Q: The target is a PRC-barrel domain-containing protein from Vibrio, possibly just one domain of it, and the binder is a nanobody.
Target sequence: MELKDVLKLSPTQSLKRTSYRTKGSMAEKDLYEYDVLDLDGNCVGKVLHVDEVTRQGVNRQYVKHTDSNGEVILEQNW
Starting nanobody sequence: QVQLVESGGGLVQAGGSLRLSCAASGSISSYGVEGWYRQAPGKQRELVAAINFAGAIYYADSVKGRFTLSRDNAKNTVYLQMNSLKPEDTAVYYCNVNNLSDYWGQGTQVTVSS

Computed backbone of the complex, before any changes:
Amino acid sequence: MELKDVLKLSPTQSLKRTSYRTKGSMAEKDLYEYDVLDLDGNCVGKVLHVDEVTRQGVNRQYVKHTDSNGEVILEQNW
Amino acid sequence: QVQLVESGGGLVQAGGSLRLSCAASGSISSYGVEGWYRQAPGKQRELVAAINFAGAIYYADSVKGRFTLSRDNAKNTVYLQMNSLKPEDTAVYYCNVNNLSDYWGQGTQVTVSS
């Protein structure tokens, strides 16, 4: 299951990555931030995606999708 | 840089069908929207159909049930199957791969006679 399979964006919405960074003492987490854009290029929301490899080598995923008011539309782990 | 080439337009009688193709050269965004637009003389360009990176599809109400959007990733091509065409579908049809730029081709003319 990938990020695209979890997000419930409308057919006319896209993502533009605005930030990438790592966290943890061994850079075990990758943090991606995106703007959700409409077809005119207006930002209508935000997505935070965290891709983590646990100590046991298991991949974990986290996503939070918020609207332009900061209200959480979707928050999920997998 | 992406270049888009539209094809498949022509003159057709009302009730007929056409299949438009949009071939993309270059790299397409993994998180973008691919769409078909049309512009009739004296009118603004309007969105006809779109498919986003997750496979969600939009159709304008005026074409819903008559037009079908599909994507062939192996050929890097998006198709618009237009059935039951009406004179009001007469327009120049454009494809676009988008989130922030105005990459518009010359379009393909569709003319539907009554």
Where do the two meet?

A: Every structure and binding effect discussed here is a computed prediction, not a measurement. Numbering simply runs along each chain as shown, not by an antibody scheme. In the model, CDR1 and CDR2 do most of the work. In CDR1, binder Tyr31 packs against target Leu3, Leu15 and Tyr34, and its backbone hydrogen-bonds with the backbone of Leu15. Val33 sits against target Thr12, Gln13, Ser14 and Leu39. In CDR2, the Asn52 side chain hydrogen-bonds to the backbone of target Ser10 and touches Pro11, Phe53 covers Lys4, Leu9, Ser14 and Leu15, Ala56 rests on Pro11, and Tyr58 lies on Pro11 and Thr12. Framework Leu47 meets target Leu39. Below, the parent sequence is the best design so far, and every step starts from it.

Q: The first step is G32N/N98S, one mutation in CDR1 and one in CDR3. What happens?

A: It is predicted to bind better, so both mutations carry forward into the parent sequence. Position 32 has only a light contact with target Ser14 before and after. Asn98 grazes Ser14 and Leu39, while Ser98 grazes only Ser14. Contacts this small don't explain the gain, and the two mutations can't be separated.

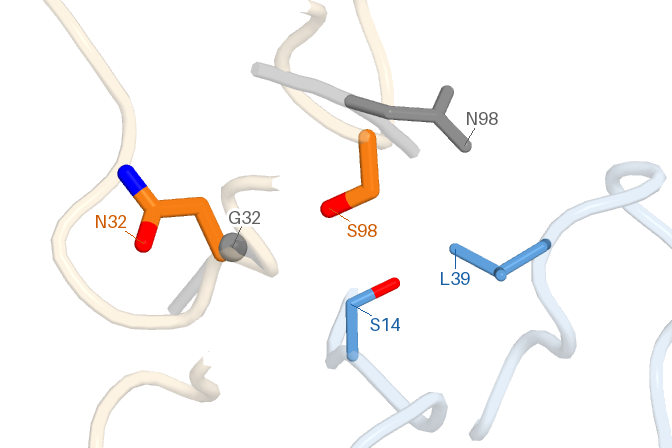
G32N/N98S near target Ser14 and Leu39, with old side chains gray, new ones orange and the target blue. Only one of the repeated predictions is pictured each time, with dashes for its possible hydrogen bonds; a bond that most other predictions lack is treated as absent in the text.

Q: Next, V33Q/N99W. Val33 is in the CDR1 contact, and Asn99 is in CDR3. How does that go?

A: It is far less likely to bind, by the model, and the parent stays. Val33 loses its packing on target Thr12, Gln13, Ser14 and Leu39, and Asn99 its light touches on Ser14, Leu15 and Leu37; no reliable complex replaces them. Glutamine's polarity may suit Leu39 poorly, though the bulky Trp99 could be equally to blame.

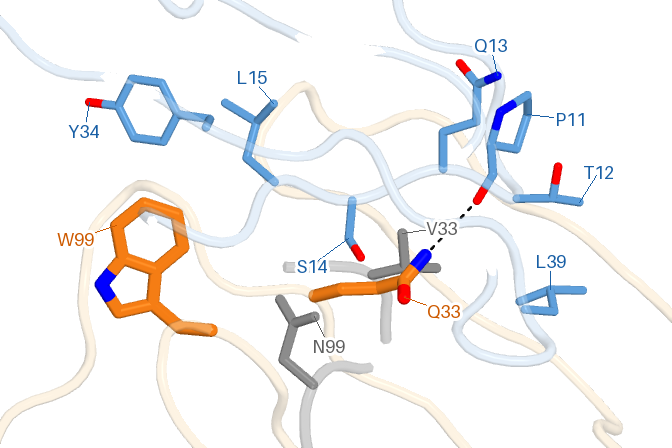
V33Q/N99W beside target residues including Thr12, Ser14, Leu15 and Leu39.

Q: What about I57V/Y58D, two neighbours in CDR2?

A: This one is expected to be a much weaker binder, and it is dropped. Ile57 only brushes target Pro11, whereas Tyr58 packs on Pro11 and Thr12. Aspartate brings a charge and no aromatic ring, a likely handicap against proline, but the pair is tested only together.

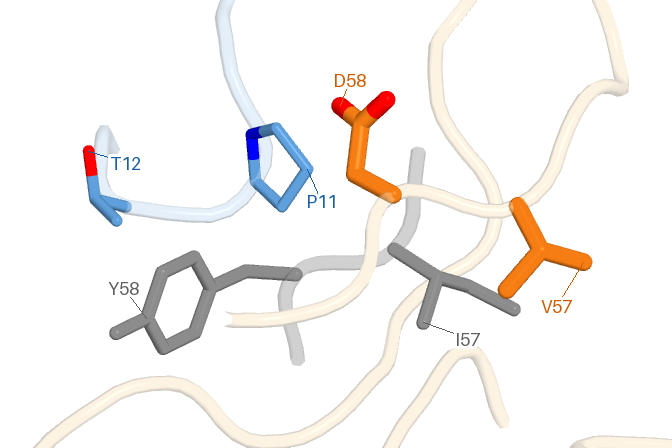
I57V/Y58D at target Pro11 and Thr12.

Q: Then Y31R/F53Y/I57F, spanning CDR1 and CDR2?

A: It is predicted to bind far more weakly, so the parent sequence is unchanged. At stake are Tyr31's contacts with target Leu3, Leu15 and Tyr34, and Phe53's with Lys4, Leu9 and Leu15. The model finds no trustworthy arrangement for the variant. Arginine probably fits a largely nonpolar patch badly; the shares of Tyr53 and Phe57 remain unknown.

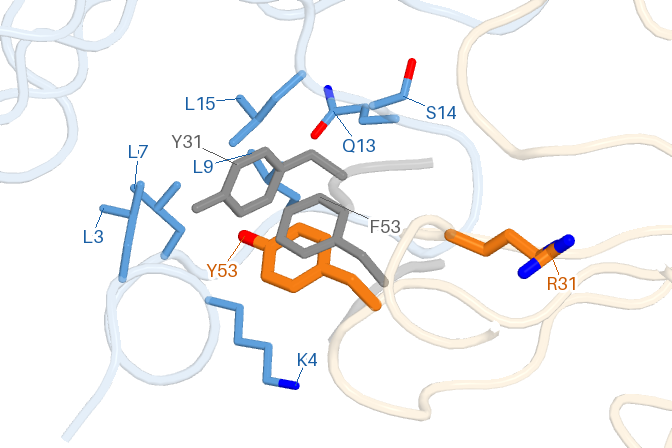
Y31R/F53Y near target residues including Leu3, Lys4, Leu9 and Leu15.

Q: Now N32T/I57P, at two positions that touch the target only lightly?

A: The model expects it to destabilize the complex strongly, and the parent holds. Asn32 grazes target Ser14 and Ile57 grazes Pro11, so lost contacts alone hardly account for so large a drop. Proline restricts the backbone, which may disturb CDR2, but that is an inference.

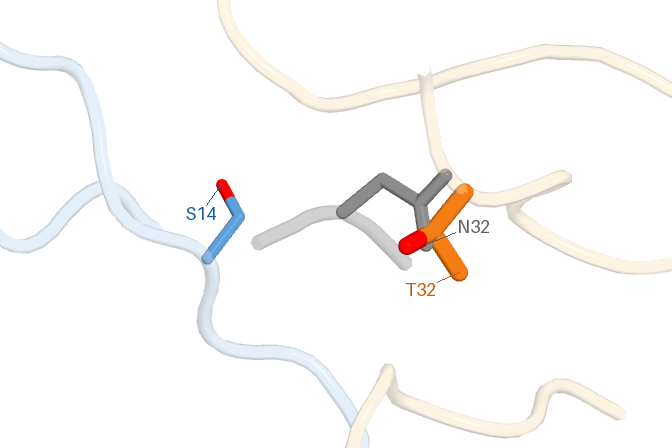
N32T laid onto the parent's pose, near target Ser14.

Q: How does N32G/S98F/L100G fare? It returns position 32 to glycine and changes two CDR3 residues.

A: Far worse binding is predicted, and none of it is kept. Asn32 and Ser98 each touch target Ser14 only lightly, and Leu100 has no steady target contact. Phe98 is much larger than serine and may crowd the site, yet three mutations at once leave the cause open.

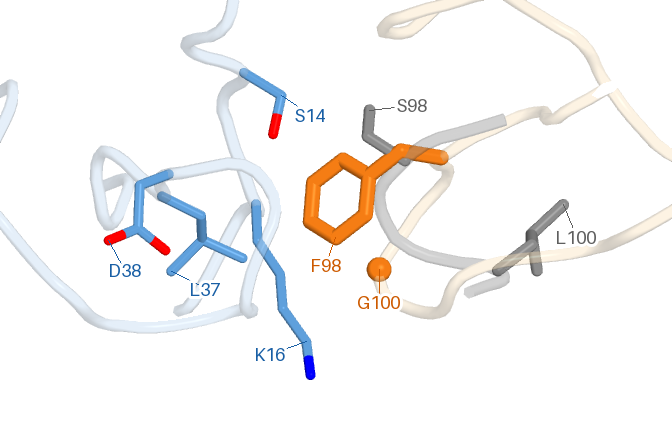
S98F/L100G laid onto the parent's pose, near target Ser14, Lys16, Leu37 and Asp38.

Q: V33I/F53N makes one conservative change and one drastic one. What is the result?

A: It is much less likely to bind, by the model, and the parent remains. Val33 packs on target Thr12, Gln13, Ser14 and Leu39; Phe53 covers Lys4, Leu9 and Leu15. Asparagine is smaller and polar, so it probably replaces phenylalanine poorly. Whether Ile33 also hurts is not shown.

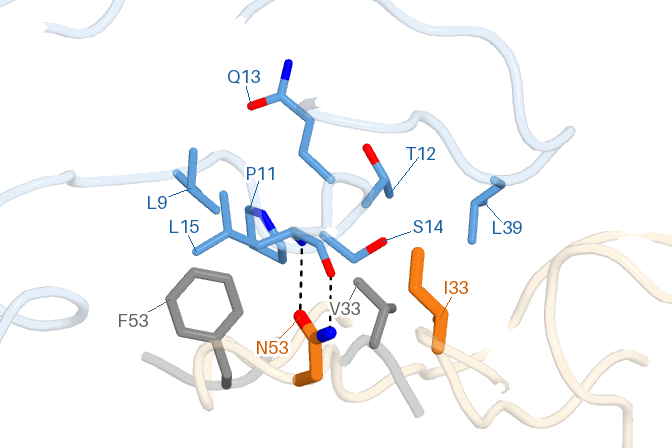
V33I/F53N among target residues including Leu9, Thr12, Leu15 and Leu39.

Q: And Y31L/I51Y/Y58W?

A: It is expected to be a far weaker binder, and the parent carries on. Tyr31 loses its modelled place on target Leu3, Leu15 and Tyr34, and Tyr58 its place on Pro11 and Thr12. Leu31 stays hydrophobic but gives up the aromatic ring, while Tyr51 and Trp58 add bulk near Pro11. Any of these could matter.

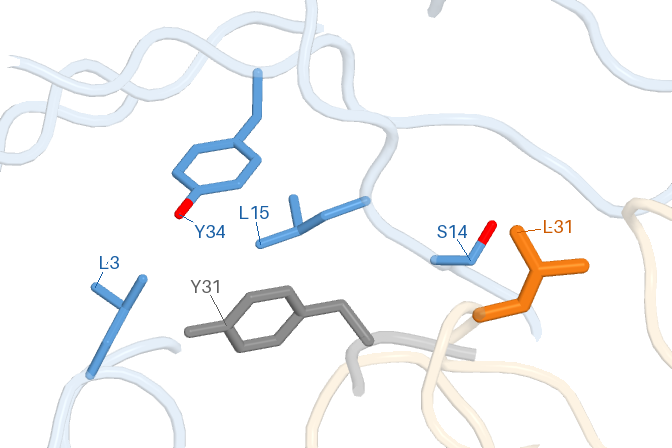
Y31L laid onto the parent's pose, near target Leu3, Ser14, Leu15 and Tyr34.

Q: Y31F/A50V/F53N keeps an aromatic ring at position 31. Does it hold?

A: No, it is predicted to bind much worse, and it goes no further. Phe31 lacks only tyrosine's hydroxyl, Val50 is slightly larger than an alanine that skims target Pro11 and Thr12, and Asn53 gives up the ring over Lys4, Leu9 and Leu15. The last is the most drastic change and a plausible culprit, not a proven one.

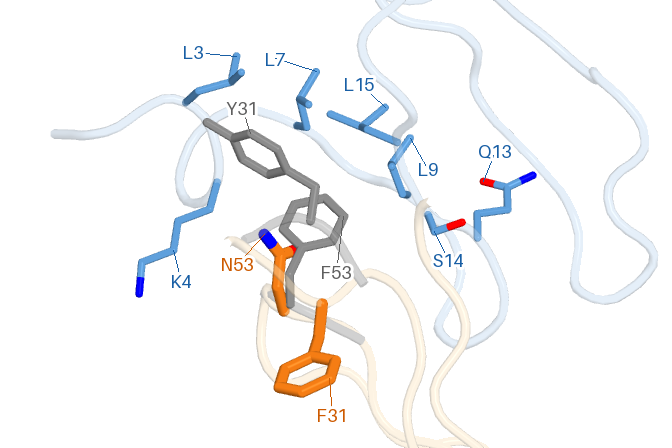
Y31F/F53N laid onto the parent's pose, near target residues including Leu3, Lys4, Leu9 and Leu15.

Q: What does A50H/I57Y do, with two larger side chains in CDR2?

A: The model predicts strong destabilization of the complex, so the parent is retained. Ala50 lightly touches target Pro11 and Thr12, and Ile57 lightly touches Pro11. Both replacements are bulkier, and there may be little room for them, though no dependable pose exists to confirm it.

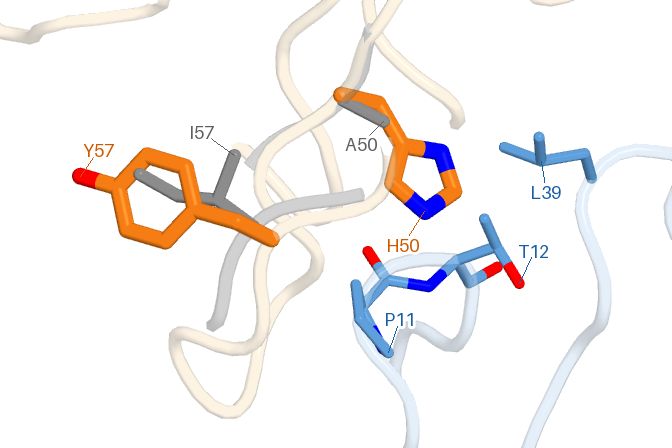
A50H/I57Y laid onto the parent's pose, near target Pro11, Thr12 and Leu39.

Q: N32G/S98L again puts glycine at 32, now with leucine at 98. What follows?

A: It is far less likely to bind, by the model, and is set aside. Here the complex is still modelled at the site: Gly32 keeps the light touch on target Ser14, and Leu98 now packs on Leu39, but Val33 loses its own contact with Leu39. One hydrophobic contact seems traded for another, which doesn't explain so large a loss.

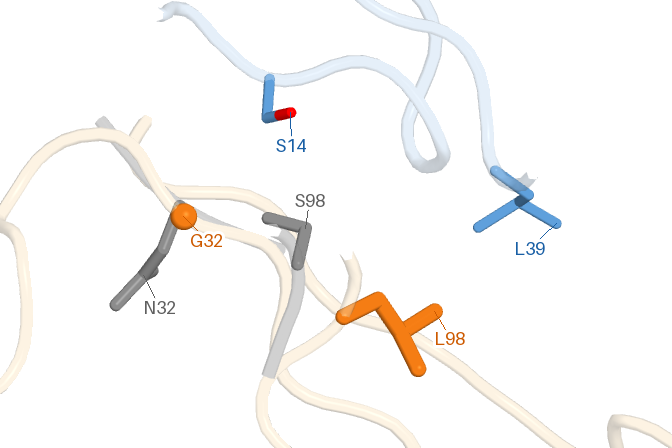
N32G/S98L near target Ser14 and Leu39.

Q: Next comes F53N/Y58K, both in CDR2?

A: It is predicted to bind far more weakly, and the parent is untouched. Phe53 sits on target Lys4, Leu9 and Leu15; Tyr58 on Pro11 and Thr12. Two aromatic rings give way to polar or charged side chains, which likely weakens the packing, although the contributions can't be divided.

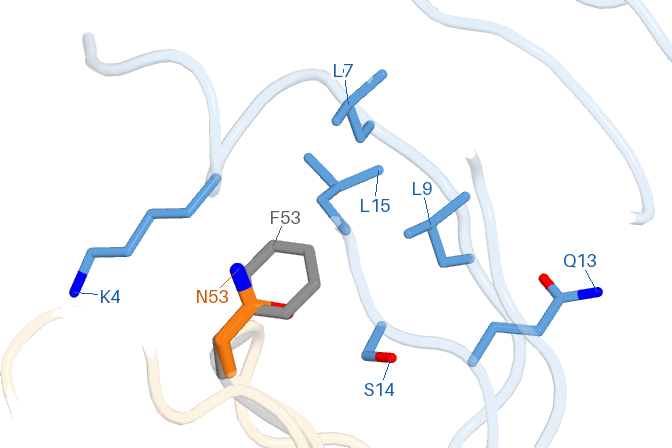
F53N laid onto the parent's pose, near target residues including Lys4, Leu9 and Leu15.

Q: And V33R/F53M/A56R?

A: Much weaker binding is expected, so nothing changes in the parent. Val33 and Phe53 hold the contacts already described, and Ala56 packs on target Pro11. Two long, charged arginines enter places held by small nonpolar residues, a probable mismatch. Met53 is hydrophobic but not aromatic, and its effect is hidden.

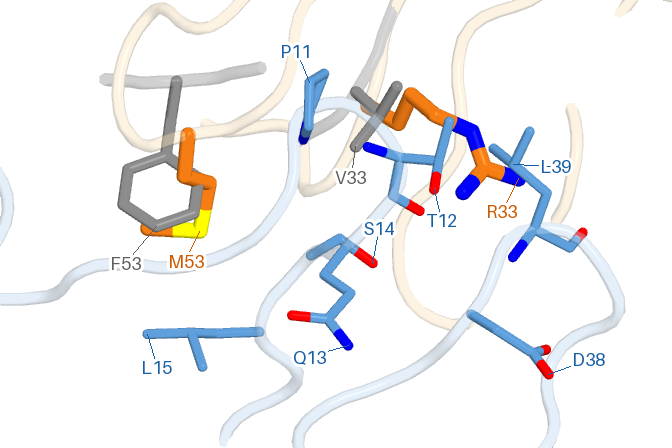
V33R/F53M laid onto the parent's pose, near target residues including Thr12, Ser14, Leu15 and Leu39.

Q: Y31S/V33T/A54G trims three side chains. Is that tolerated?

A: It is not: the model makes it far less likely to bind, and the parent stands. Ser31 is too small to replace tyrosine's packing on target Leu3, Leu15 and Tyr34, and Thr33 is more polar than valine. Ala54 only skims Lys4. The loss of the large ring is a reasonable suspect, but not an isolated one.

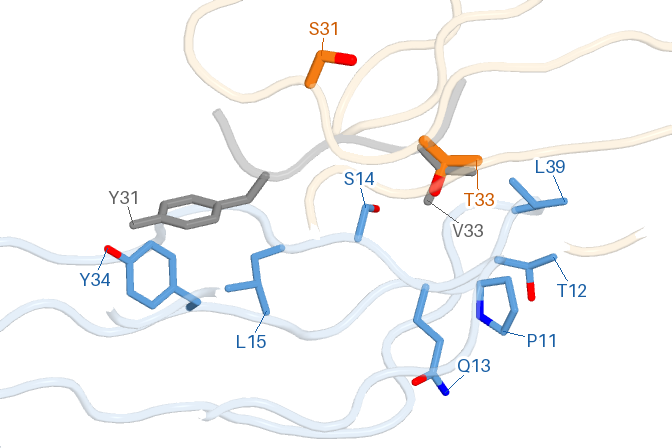
Y31S/V33T laid onto the parent's pose, near target residues including Thr12, Leu15, Tyr34 and Leu39.

Q: What of S29T/F53V/N99D, with one mutation in each CDR?

A: It is predicted to bind much worse, and all three are discarded. Ser29 brushes target Leu15, and Asn99 brushes Ser14, Leu15 and Leu37, while Phe53 makes the fuller contact with Lys4, Leu9 and Leu15. Valine is hydrophobic but much smaller than phenylalanine, so it probably covers less; Asp99's negative charge may also count.

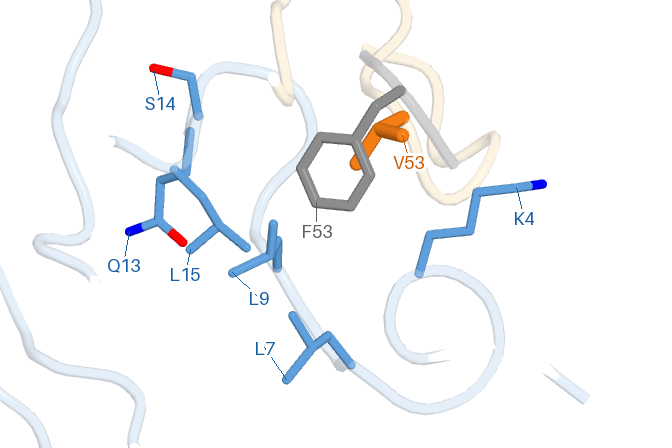
F53V near target residues including Lys4, Leu9, Ser14 and Leu15.

Q: V33L/A54W enlarges two side chains. What then?

A: The complex is predicted to be strongly destabilized, and the parent continues. Val33 already packs on target Thr12, Gln13, Ser14 and Leu39, and Ala54 lightly touches Lys4. Leu33 keeps the hydrophobic character, so polarity isn't the issue here; extra size at either position may be.

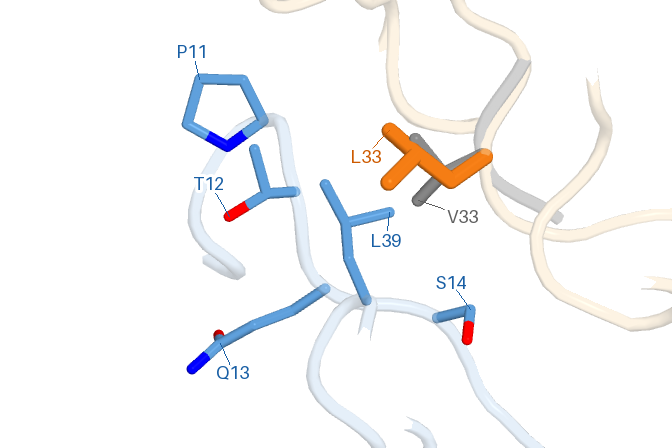
V33L laid onto the parent's pose, near target Thr12, Gln13, Ser14 and Leu39.

Q: Y31R/V33R/S98R introduces three arginines. Where do they go?

A: To a different part of the target, with far weaker binding expected, so the parent is kept. Arg33 forms a salt bridge with target Asp30, hydrogen-bonds to the backbone of Ala27 and packs on Val53; Arg98 packs on Val53 and Asn59. Arg31 finds no steady contact. The positive charges probably favor the move toward Asp30, at the cost of the original site.

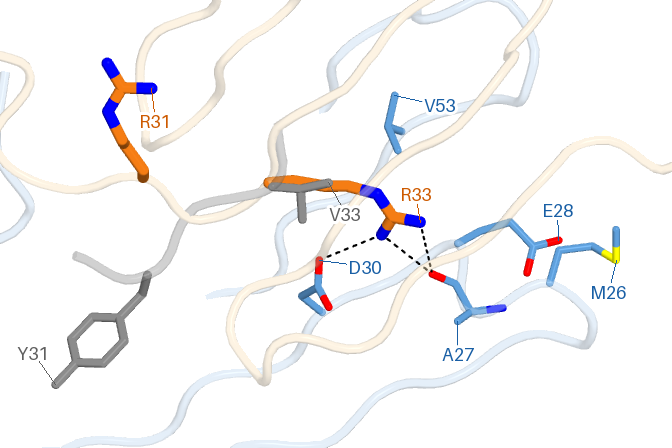
Y31R/V33R near target Ala27, Asp30 and Val53, with the old binder laid over it.

Q: Then I57T/L100G/D102M, one mutation in CDR2 and two in CDR3?

A: It is predicted to bind more tightly, and all three mutations join the parent sequence. Met102 now packs on target Leu39, where Asp102 had no steady contact; a hydrophobic side chain plausibly suits leucine better than a charged one. Gly100 gains light touches on Ser14, Leu37 and Gly41, and Thr57 still grazes Pro11. Asn52 adds a hydrogen bond to the backbone of Leu9, and Phe53 regains Ser14. In exchange, Leu47 leaves Leu39 and Tyr58 leaves Thr12. The trio's credit stays shared.

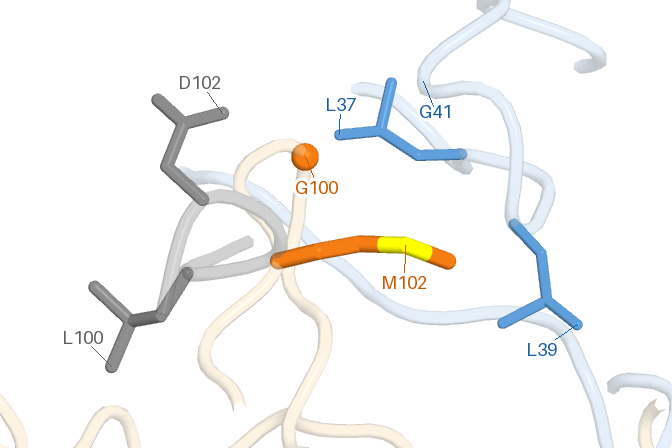
L100G/D102M near target Leu37, Leu39 and Gly41, with the old binder laid over it.

Q: And S98D/G100S, made on that new parent?

A: It is expected to be a weaker binder, plainly though not drastically, and is not adopted. Asp98 and Ser100 lose the light contacts of their predecessors, Met102 comes off target Leu39, and Asn52 loses its bond to Leu9. Leu47 and Asn99 pack on Leu39 instead, and Tyr58 regains Thr12. The added charge or bulk may shift CDR3, but which mutation does so is unclear.

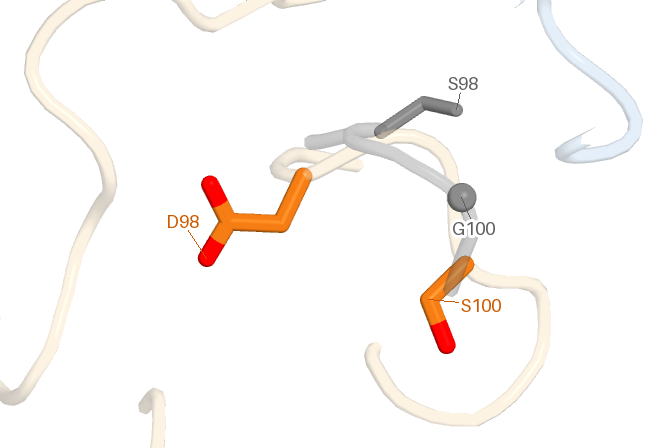
S98D/G100S in CDR3, with the old binder laid over it.

Q: Which design is best overall, then?

A: The one carrying G32N/N98S and I57T/L100G/D102M. The model makes it far more likely to bind than the starting nanobody.
Best nanobody sequence: QVQLVESGGGLVQAGGSLRLSCAASGSISSYNVEGWYRQAPGKQRELVAAINFAGATYYADSVKGRFTLSRDNAKNTVYLQMNSLKPEDTAVYYCNVSNGSMYWGQGTQVTVSS

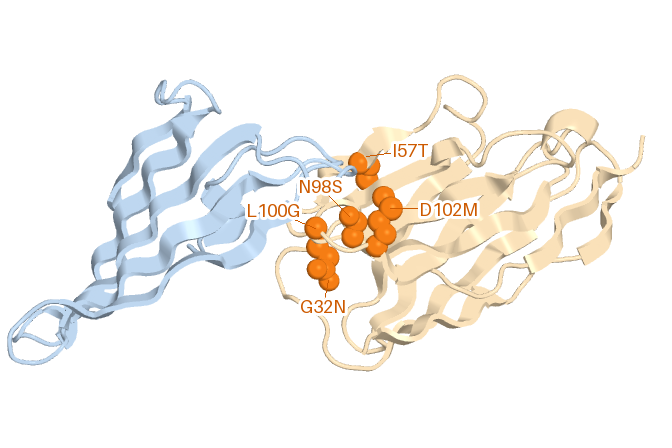
The whole complex, target pale blue and binder pale orange, with side chains that differ from the start as orange spheres.

Q: What does this target want from a binder?

A: The predictions favor a mostly hydrophobic, closely fitted surface. They keep Tyr31 over target Leu3, Leu15 and Tyr34, and Phe53 over Lys4, Leu9 and Leu15; every replacement tried at either position loses, though always alongside other mutations. They keep the compact, nonpolar Val33 beside Thr12, Ser14 and Leu39, where polar, charged and larger hydrophobic residues all appear in losing combinations. Around Pro11, they favor Asn52 for its hydrogen bonds to the target backbone, small Ala56 and aromatic Tyr58. Position 57 takes threonine in a winning set, while valine, phenylalanine, proline and tyrosine occur only in losing ones.

In CDR3, they favor small Ser98 and Gly100 with hydrophobic Met102 on Leu39. Glycine at 100 also appears in a losing set, so its value seems to depend on its partners. What to avoid, on this evidence, is arginine in CDR1, charge at 58 or 98, and bulk at 98. Since no mutation is tested alone, these are preferences to check one at a time, not settled rules.